Reading a minibinder interface, mutation by mutation

Our target is the carboxypeptidase regulatory-like domain-containing protein from Laceyella.

Here is its sequence: MMRTPTPLILLLCCLLSACGGTAETANPHPSAMPEQASPPKALTDVSGQVLDQLGNPLPGVIVTPIPTGSHPVALPRIVRYTDANGKFTWPVPPGTYDFTFQCNGYLGQRISVDTTKTKAPITVRLMPAK

And here is the starting minibinder: GEILYRKETDDFKIYIVRFRDDNGRIHTVKIIIDKTKPPPDLFIYDKDGNLVDYDLSYKYYYYVYPLINQ

Predicted structure:
Amino acid sequence: MMRTPTPLILLLCCLLSACGGTAETANPHPSAMPEQASPPKALTDVSGQVLDQLGNPLPGVIVTPIPTGSHPVALPRIVRYTDANGKFTWPVPPGTYDFTFQCNGYLGQRISVDTTKTKAPITVRLMPAK
Amino acid sequence: GEILYRKETDDFKIYIVRFRDDNGRIHTVKIIIDKTKPPPDLFIYDKDGNLVDYDLSYKYYYYVYPLINQ
């Protein structure tokens, strides 16, 4: 006649409790962490479309920002082209620029842009060379 | 990101910068700003001393610009 008051079940329950803690404090402090909020001097997009004199989009136009002003920012030398619809997007630091547009068979053009004032996409027309 | 080294001469600014990209990878790059012709040009070299190509230079410029254009 055996009562086996085996507290085996009790032991199993205790194993997890031995971690102690109400794990509620396991909140990782994410903190702010992560990485901080976005930088205040993020790049801004200058965008637009390049057309011929008939209003047809010009793909493959080389678009180059030239920083202007008394303390122009340094930009890497990179090349960007208009897409199949003649559109371009140039991320640049906030400031003033002369954007140049070069396409074989067309006269080049240069347009002044102040990123704090120009908010709409710009439209550029190139005239054929000769 | 952070500047590990900075030197400026009459003609150049030189930086070594370490930053973490959007994938969490850490990059260390050397930056030379050539001031001899306005507007200044910026060149980025990888840790092996190779000039970073155009597309990659643009991606790196996003991370380094706030550190070096102050």
């Amino acid at each position: 006649m055996m009562r086996t008051p085996t507290p085996l079940i009790l032991l199993l329950c205790c194993l997890l409790s031995a971690c102690g803690g109400t794990a509620e404090t396991a909140n990782p402090h994410p903190s702010a962490m992560p990485e901080q909020a976005s930088p205040p001097k993020a790049l801004t997009d200058v965008s637009g479309q390049v057309l011929d004199q008939l209003g047809n989009p010009l793909p493959g136009v080389i678009v180059t920002p030239i920083p202007t002003g008394s303390h122009p920012v340094a930009l890497p030398r990179i090349v960007r082209y208009t897409d199949a619809n003649g559109k371009f997007t140039w991320p640049v630091p906030p400031g003033t620029y002369d954007f140049t547009f070069q396409c074989n068979g067309y006269l080049g053009q240069r347009i002044s842009v102040d990123t704090t004032k120009t908010k709409a996409p710009i439209t550029v027309r190139l005239m054929p060379a000769k | 990101g952070e500047i590990l080294y900075r030197k400026e001469t009459d003609d150049f600014k030189i930086y070594i910068v370490r930053f973490r990209d959007d994938n969490g990878r850490i990059h260390t790059v050397k930056i030379i700003i050539d001031k001899t012709k306005p507007p200044p040009d910026l060149f980025i070299y990888d840790k092996d001393g190779n000039l970073v190509d155009y597309d990659l230079s643009y991606k790196y410029y996003y991370y380094v610009y706030p550190l070096i254009n102050q």

Every structure we discuss is a computational prediction, and every outcome is calculated at the modelled interface rather than measured.

We begin with the binder mutation L42A, which scores below the starting design. L42 sits on the binder's fourth strand, lies against target A74, L75 and P76, and shares a backbone hydrogen bond with L75. With alanine, the binder cannot be placed reliably. Alanine has the same backbone, so the likely problem is the loss of leucine's nonpolar bulk. The start remains our parent sequence, the best design so far, on which the next variant is built.

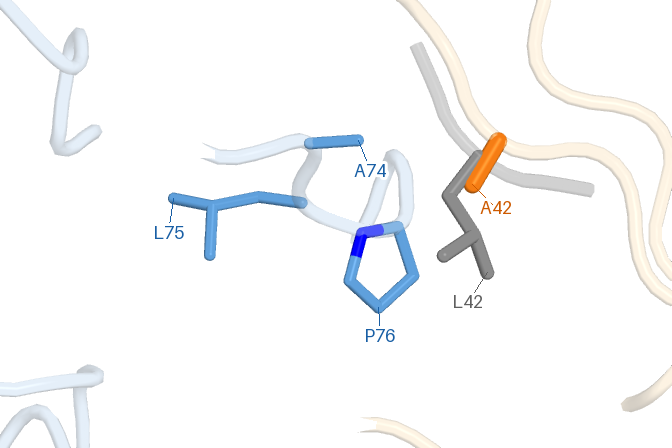
L42A beside target A74, L75 and P76, with the old side chain in gray, the new one in orange and target residues in blue. The close-ups each come from a single predicted structure, whose polar contacts are dashed; some don't hold up in repeat predictions, and the text doesn't count them.

Next, Y62W/Y65K, on the binder's helix, scores below the parent sequence. Both tyrosines touch target L43, and Y65 also reaches target K41 and P93. The variant has no dependable binding arrangement. Replacing a ring with a positive charge near a target lysine could be costly, but we cannot separate that from the larger tryptophan.

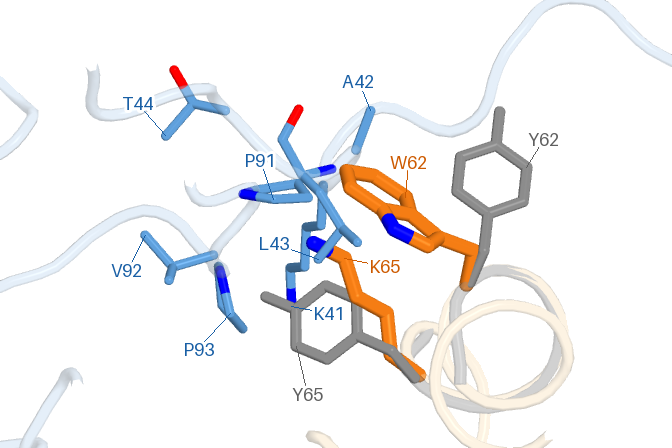
Y62W/Y65K with target residues including K41, L43 and P93.

Earlier in the same helix, Y54S/S57A scores above the parent sequence and takes its place. Binder Y54 rests on target R77, I78 and V79, whereas serine only grazes I78. Alanine at 57 gives up faint contacts with target P76 and I78. Less contact is doing better here, and since the binder shifts, the ring may have been preventing a better fit.

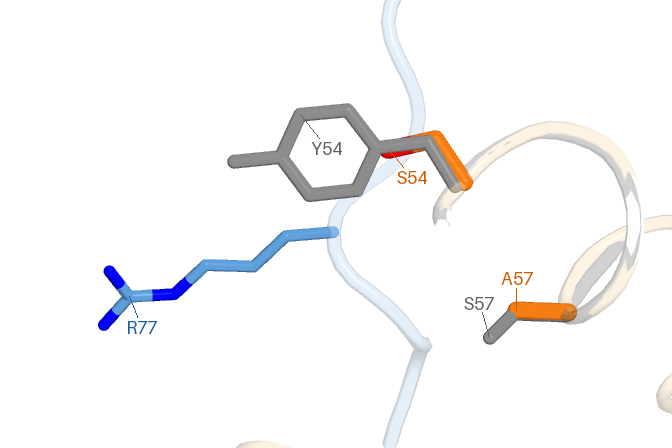
Y54S/S57A shown with target R77.

With P38N, in a binder loop, the design scores above the parent sequence, and we keep the mutation. Proline has no lasting target contact, while asparagine brushes target P72. As the binder resettles, its P39 leaves target I66 and its S54 gains a hydrogen bond to the backbone of target V79. Perhaps a less constrained loop lets the helix seat differently.

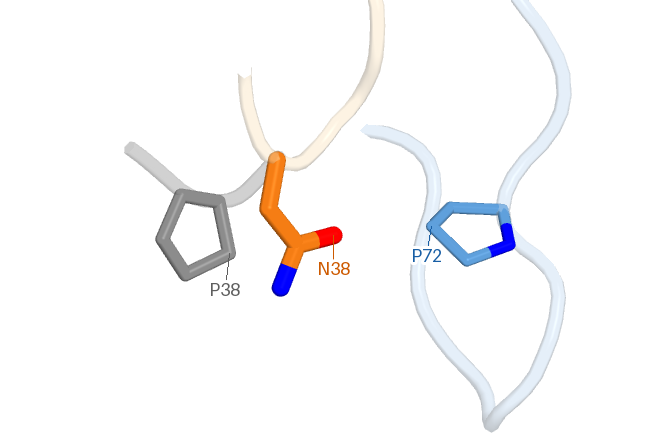
P38N next to target P72.

Now take D34E/A57I/Y65A, which scores far below the parent sequence. Binder position 34 stays off the target, and isoleucine at 57 makes firmer contact with target P76. But Y65 covers target K41, A42, L43 and P93, and alanine hardly reaches that patch. The binder's P39 and P40 also lose target P72. The missing ring is a reasonable suspect, though it is not tested alone.

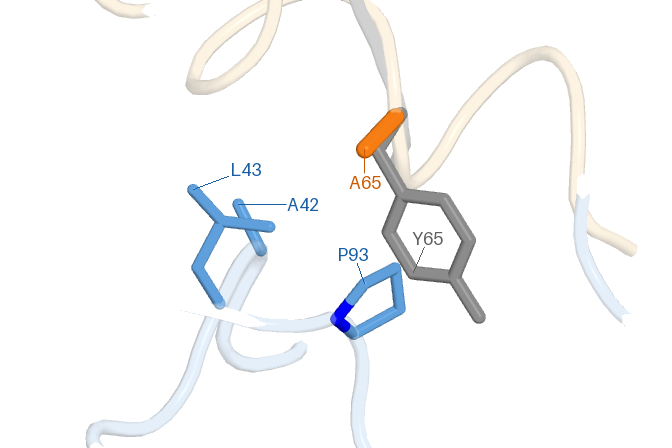
Y65A facing target A42, L43 and P93.

The variant Y5L/L42Q scores far below the parent sequence too. Binder Y5, on the first strand, has no regular partner on the target, while L42 holds target A74 through P76. No convincing complex emerges. Glutamine's polar amide probably suits that nonpolar stretch poorly, which would agree with the alanine result.

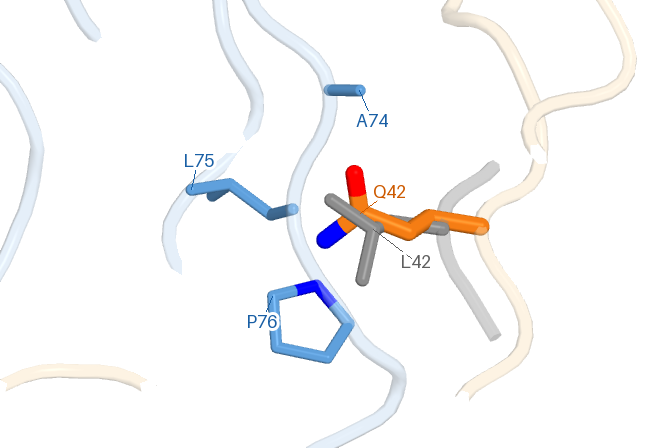
L42Q alongside target A74, L75 and P76.

For F43Y/S54F, the score falls far below that of the parent sequence. Either ring at binder strand position 43 just skims target R77. Phenylalanine at 54 trades serine's hydrogen bond to target V79 for packing against R77 and I78, and the binder's P40 and Y58 lose target V73 and R80, respectively. Again, a ring at 54 may displace contacts elsewhere.

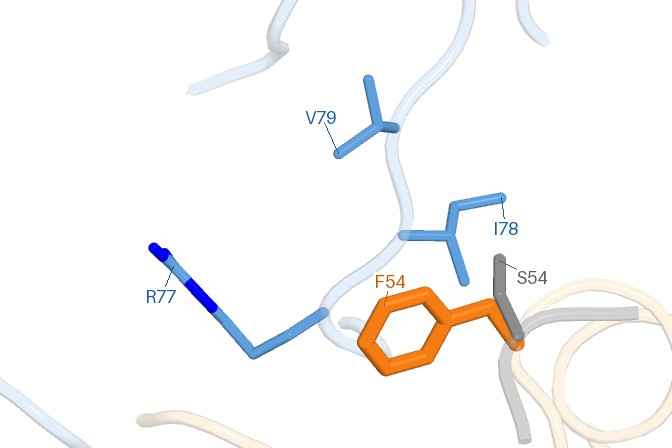
S54F with target R77, I78 and V79.

Late in the binder's helix, P66Y scores below the parent sequence. Proline lightly touches target K41, whereas tyrosine leans on target P39. Binder Y58 gains a hydrogen bond to the backbone of target P91, but binder S54 loses its own, and binder Y65 leaves target K41. The new contacts apparently do not repay those losses.

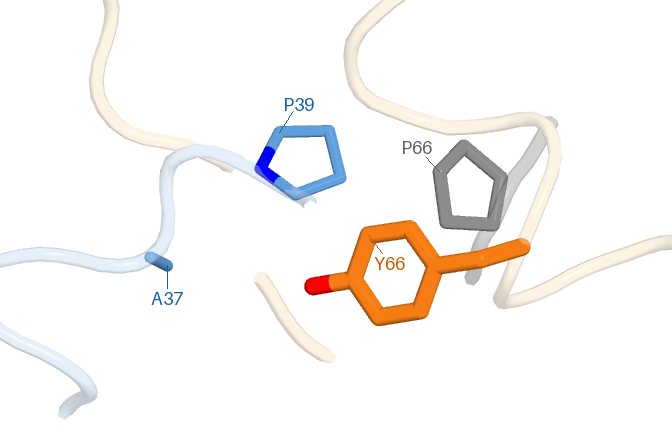
P66Y near target A37 and P39.

Then comes Y5V/P39M/A57I, also scoring below the parent sequence. Binder position 5 remains out of contact. In the loop, methionine keeps target P67 but exchanges P72 for I66, while isoleucine at 57 presses on target P76. The hydrogen bond from binder S54 disappears. A looser loop or a crowded helix could each be responsible.

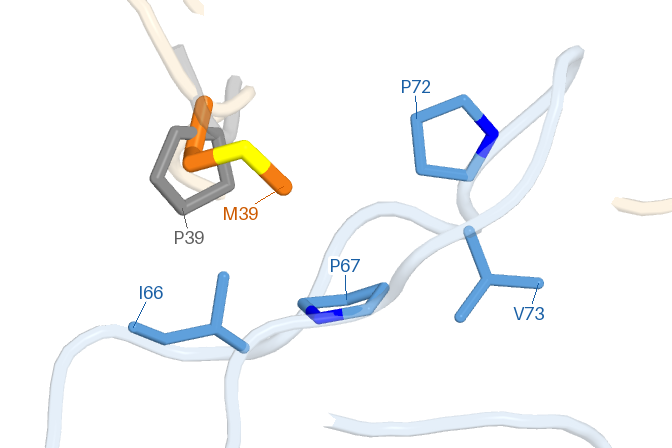
P39M among target I66, P67, P72 and V73.

Together, R20S/Y58Q/Y61N score far below the parent sequence. Binder R20, on the second strand, makes no sustained target contact. On the helix, Y58 meets target I78, R80 and P91, while Y61 nestles against target L43, L75, P76 and P93 and hydrogen bonds to the backbone of A74. The variant's placement is uncertain. Losing both rings plausibly removes too much packing, but we cannot apportion the blame.

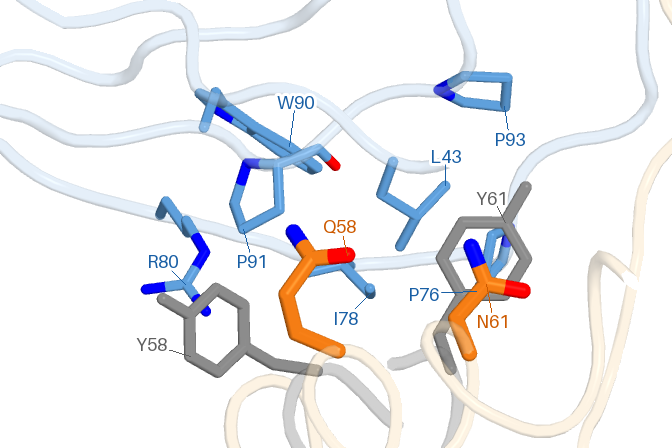
Y58Q/Y61N with target residues including L43, P76, I78, R80 and P91.

On the binder's second strand, F12M/I14F scores far below the parent sequence. Neither original residue engages the target, and the new F14 only grazes target L12. The binder moves, and its P40 loses target V73. These contacts hardly explain so large a drop; altered packing within the binder is one possibility.

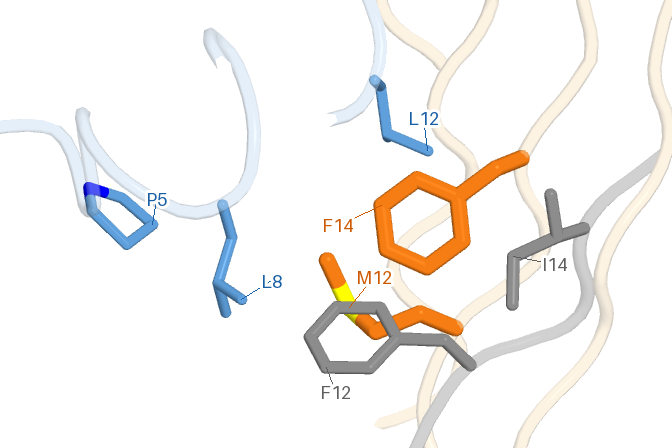
F12M/I14F with target P5, L8 and L12.

What about S54Y alone? It scores far below the parent sequence. The hydrogen bond to target V79 goes, and the ring makes only glancing contact with target R77 and I78. Binder Y58 gains target W90 and a hydrogen bond to P91 but loses R80, while binder P40 lets go of target P72 and V73. This isolates position 54: serine is favored over tyrosine, probably because its small hydroxyl group can approach the target backbone without pushing the helix aside.

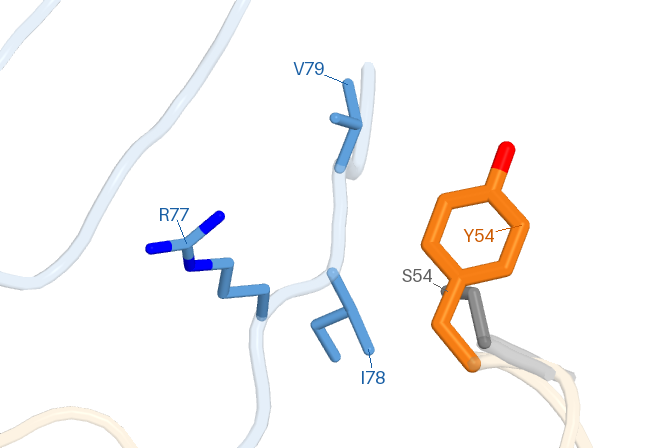
S54Y beside target R77, I78 and V79.

The combination K30M/P66E/N69D scores below the parent sequence. Methionine on the third strand finds a new contact with target L12, glutamate settles against target P40 and K41, and position 69 in the binder's tail loses its light touch on K41. Meanwhile, binder S54 loses its hydrogen bond and binder Y58 leaves target R80. Gains at the edges seem not to compensate for losses along the helix.

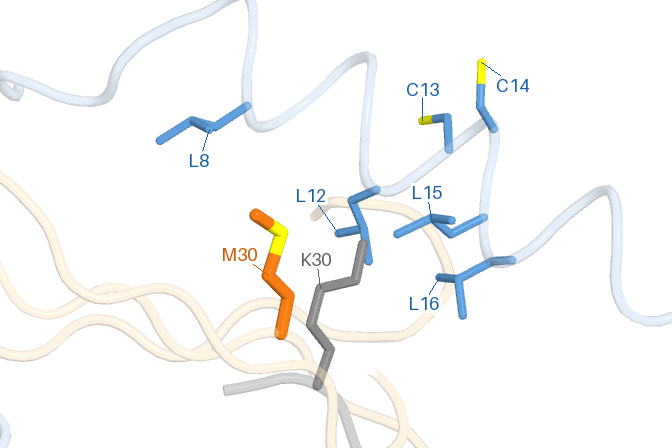
K30M with target L8 and the stretch from L12 to L16.

By itself, Y61D scores far below the parent sequence. Tyrosine's contacts with target L43, L75, P76 and P93 give way to a complex that cannot be modelled with confidence. Aspartate is short and charged, so it would both leave this nonpolar patch uncovered and be expensive to bury there.

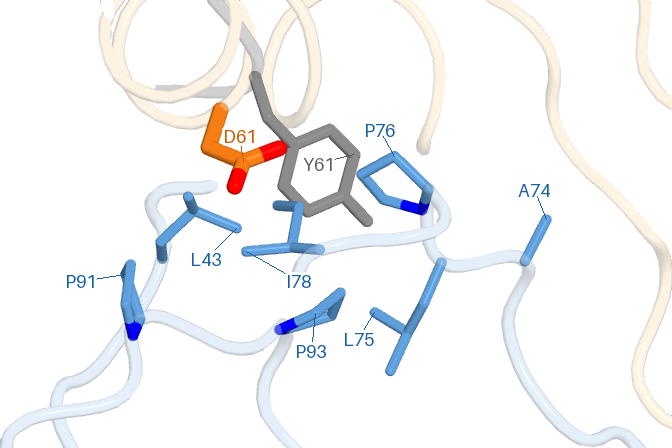
Y61D amid target residues including L43, L75, P76 and P93.

Out in a binder loop, K47L scores far below the parent sequence. Neither side chain holds a target contact, yet the binder repositions. It gains packing on target P76 and I78, but loses the hydrogen bonds from its L42 to target L75 and its S54 to target V79. Those losses may matter, though the contacts do not tell us why this mutation causes them.

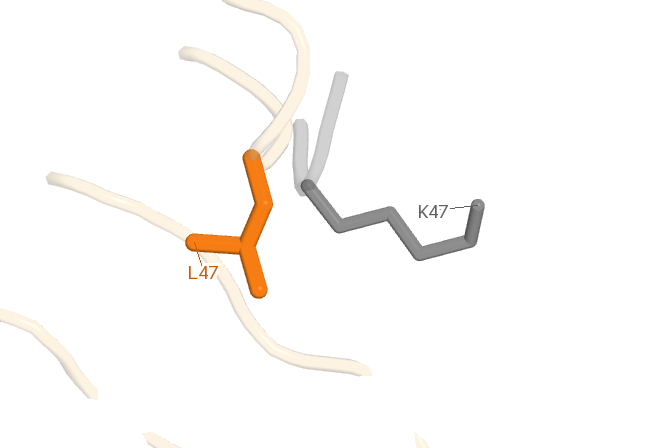
K47L, with no target residue close enough to draw.

We turn to F12Y/Y58Q, which scores above the parent sequence, so both mutations carry forward. Binder position 12 still makes no persistent contact. Glutamine at 58 gives up target P91 but keeps I78 and R80 and adds a hydrogen bond to R80, and binder P39 regains target I66. An amide is a natural partner for arginine, which may explain the gain, although F12Y could contribute. Glutamine at 58 is evidently tolerated, casting more suspicion on Y61N in the earlier triple.

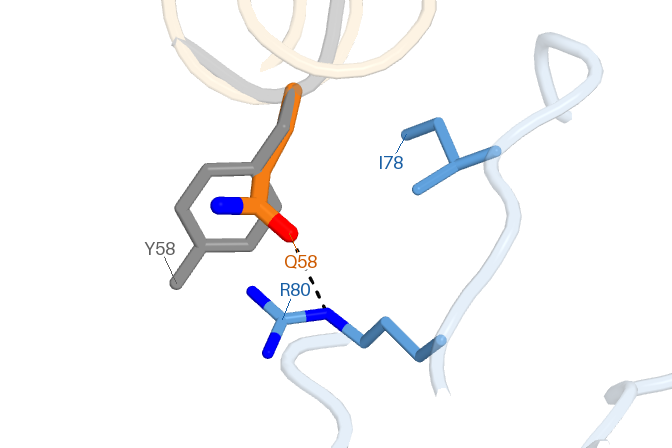
Y58Q next to target I78 and R80.

Staying on the helix, Y61N/Y63R scores far below the new parent sequence. Binder Y63 has no consistent target contact, whereas Y61 occupies the patch around target L43 and P76. The variant finds no trustworthy position. Like aspartate, asparagine is probably too short and polar for this site, though the added arginine may also play a part.

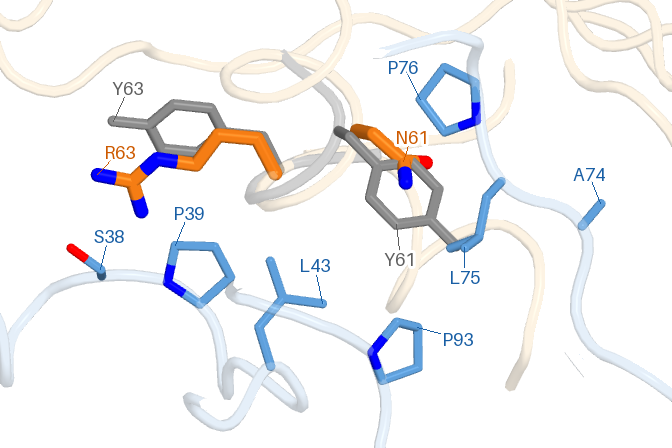
Y61N/Y63R with target residues including P39, L43, L75 and P76.

Now consider Q58Y/Y61M/Y62K. It scores above the parent sequence and replaces it. Tyrosine at 58 recovers target P91 while retaining a hydrogen bond to R80. Methionine at 61 keeps target L43 and P76, drops L75 and P93, and adds I78. The hydrogen bond to the backbone of target A74 now comes from binder Y65, and binder A57 closes against target I78. Lysine at 62, like the tyrosine before it, only brushes target L43. No single mutation gets the credit, but a flexible nonpolar chain can evidently serve at 61, perhaps because a neighbor takes over its hydrogen bond.

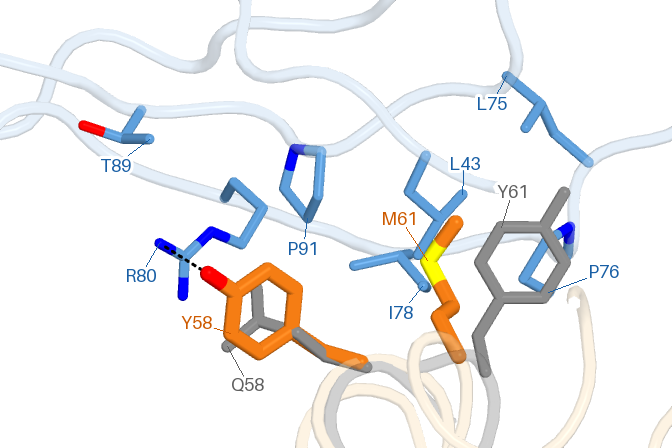
Q58Y/Y61M with target residues including L43, P76, I78, R80 and P91.

With I33W/Y58H, the variant scores far below the parent sequence. Binder I33, on the third strand, sits against target A74, and binder Y58 spans target I78, R80 and P91. We get no reliable complex to inspect. Tryptophan may be too large at 33, or histidine may miss the interactions that both tyrosine and glutamine manage at 58.

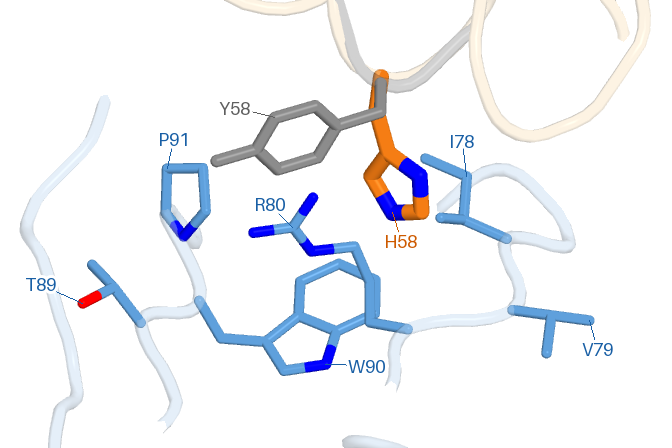
Y58H with target residues including I78, R80 and P91.

The best design overall is therefore the one reached with Q58Y/Y61M/Y62K. It scores far above the start, its interface is predicted with confidence, and its net mutations are F12Y/P38N/Y54S/S57A/Y61M/Y62K.

Here is its sequence: GEILYRKETDDYKIYIVRFRDDNGRIHTVKIIIDKTKNPPDLFIYDKDGNLVDSDLAYKYMKYVYPLINQ

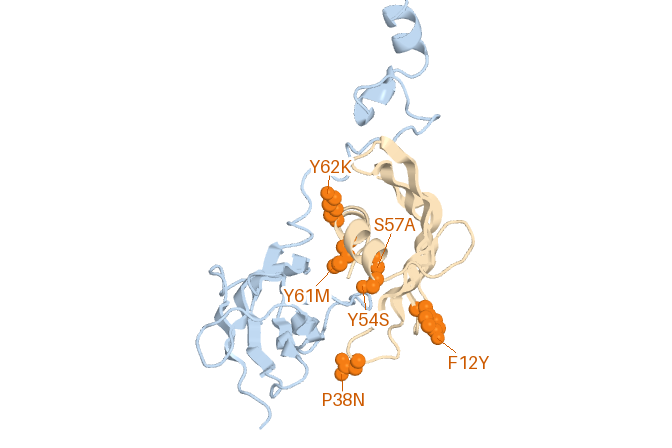
The whole final complex, with the target in pale blue, the binder in pale orange and side chains that differ from the start as orange spheres.

So what does this target want? The predictions favor a binder that follows the target loop from P72 to R80 with nonpolar side chains and well-placed hydrogen bonds. Leucine at binder position 42 covers target A74 through P76 and pairs with the L75 backbone. Around it, the best design retains I33 against target A74, prolines at 39 and 40 against target P72, and D41 in a salt bridge with target R77, though none of these is tested alone. Its tail residue Q70 also hydrogen bonds to target A74.

Along the binder's helix, the predictions favor small residues at 54 and 57, with serine reaching the backbone of target V79. Position 58 does well with tyrosine or glutamine, packing against target I78 and hydrogen bonding to R80. Position 61 calls for a substantial, largely nonpolar side chain such as methionine or tyrosine, and tyrosine at 65 extends that cover over target L43 and P93.

The things to avoid, as modelled, are a small or polar residue at binder position 42, a ring at 54, short polar or charged residues at 61, and probably the loss of the ring at 65. Even positions away from the target deserve care, because a new contact is often accompanied by the loss of those that seem to seat the binder.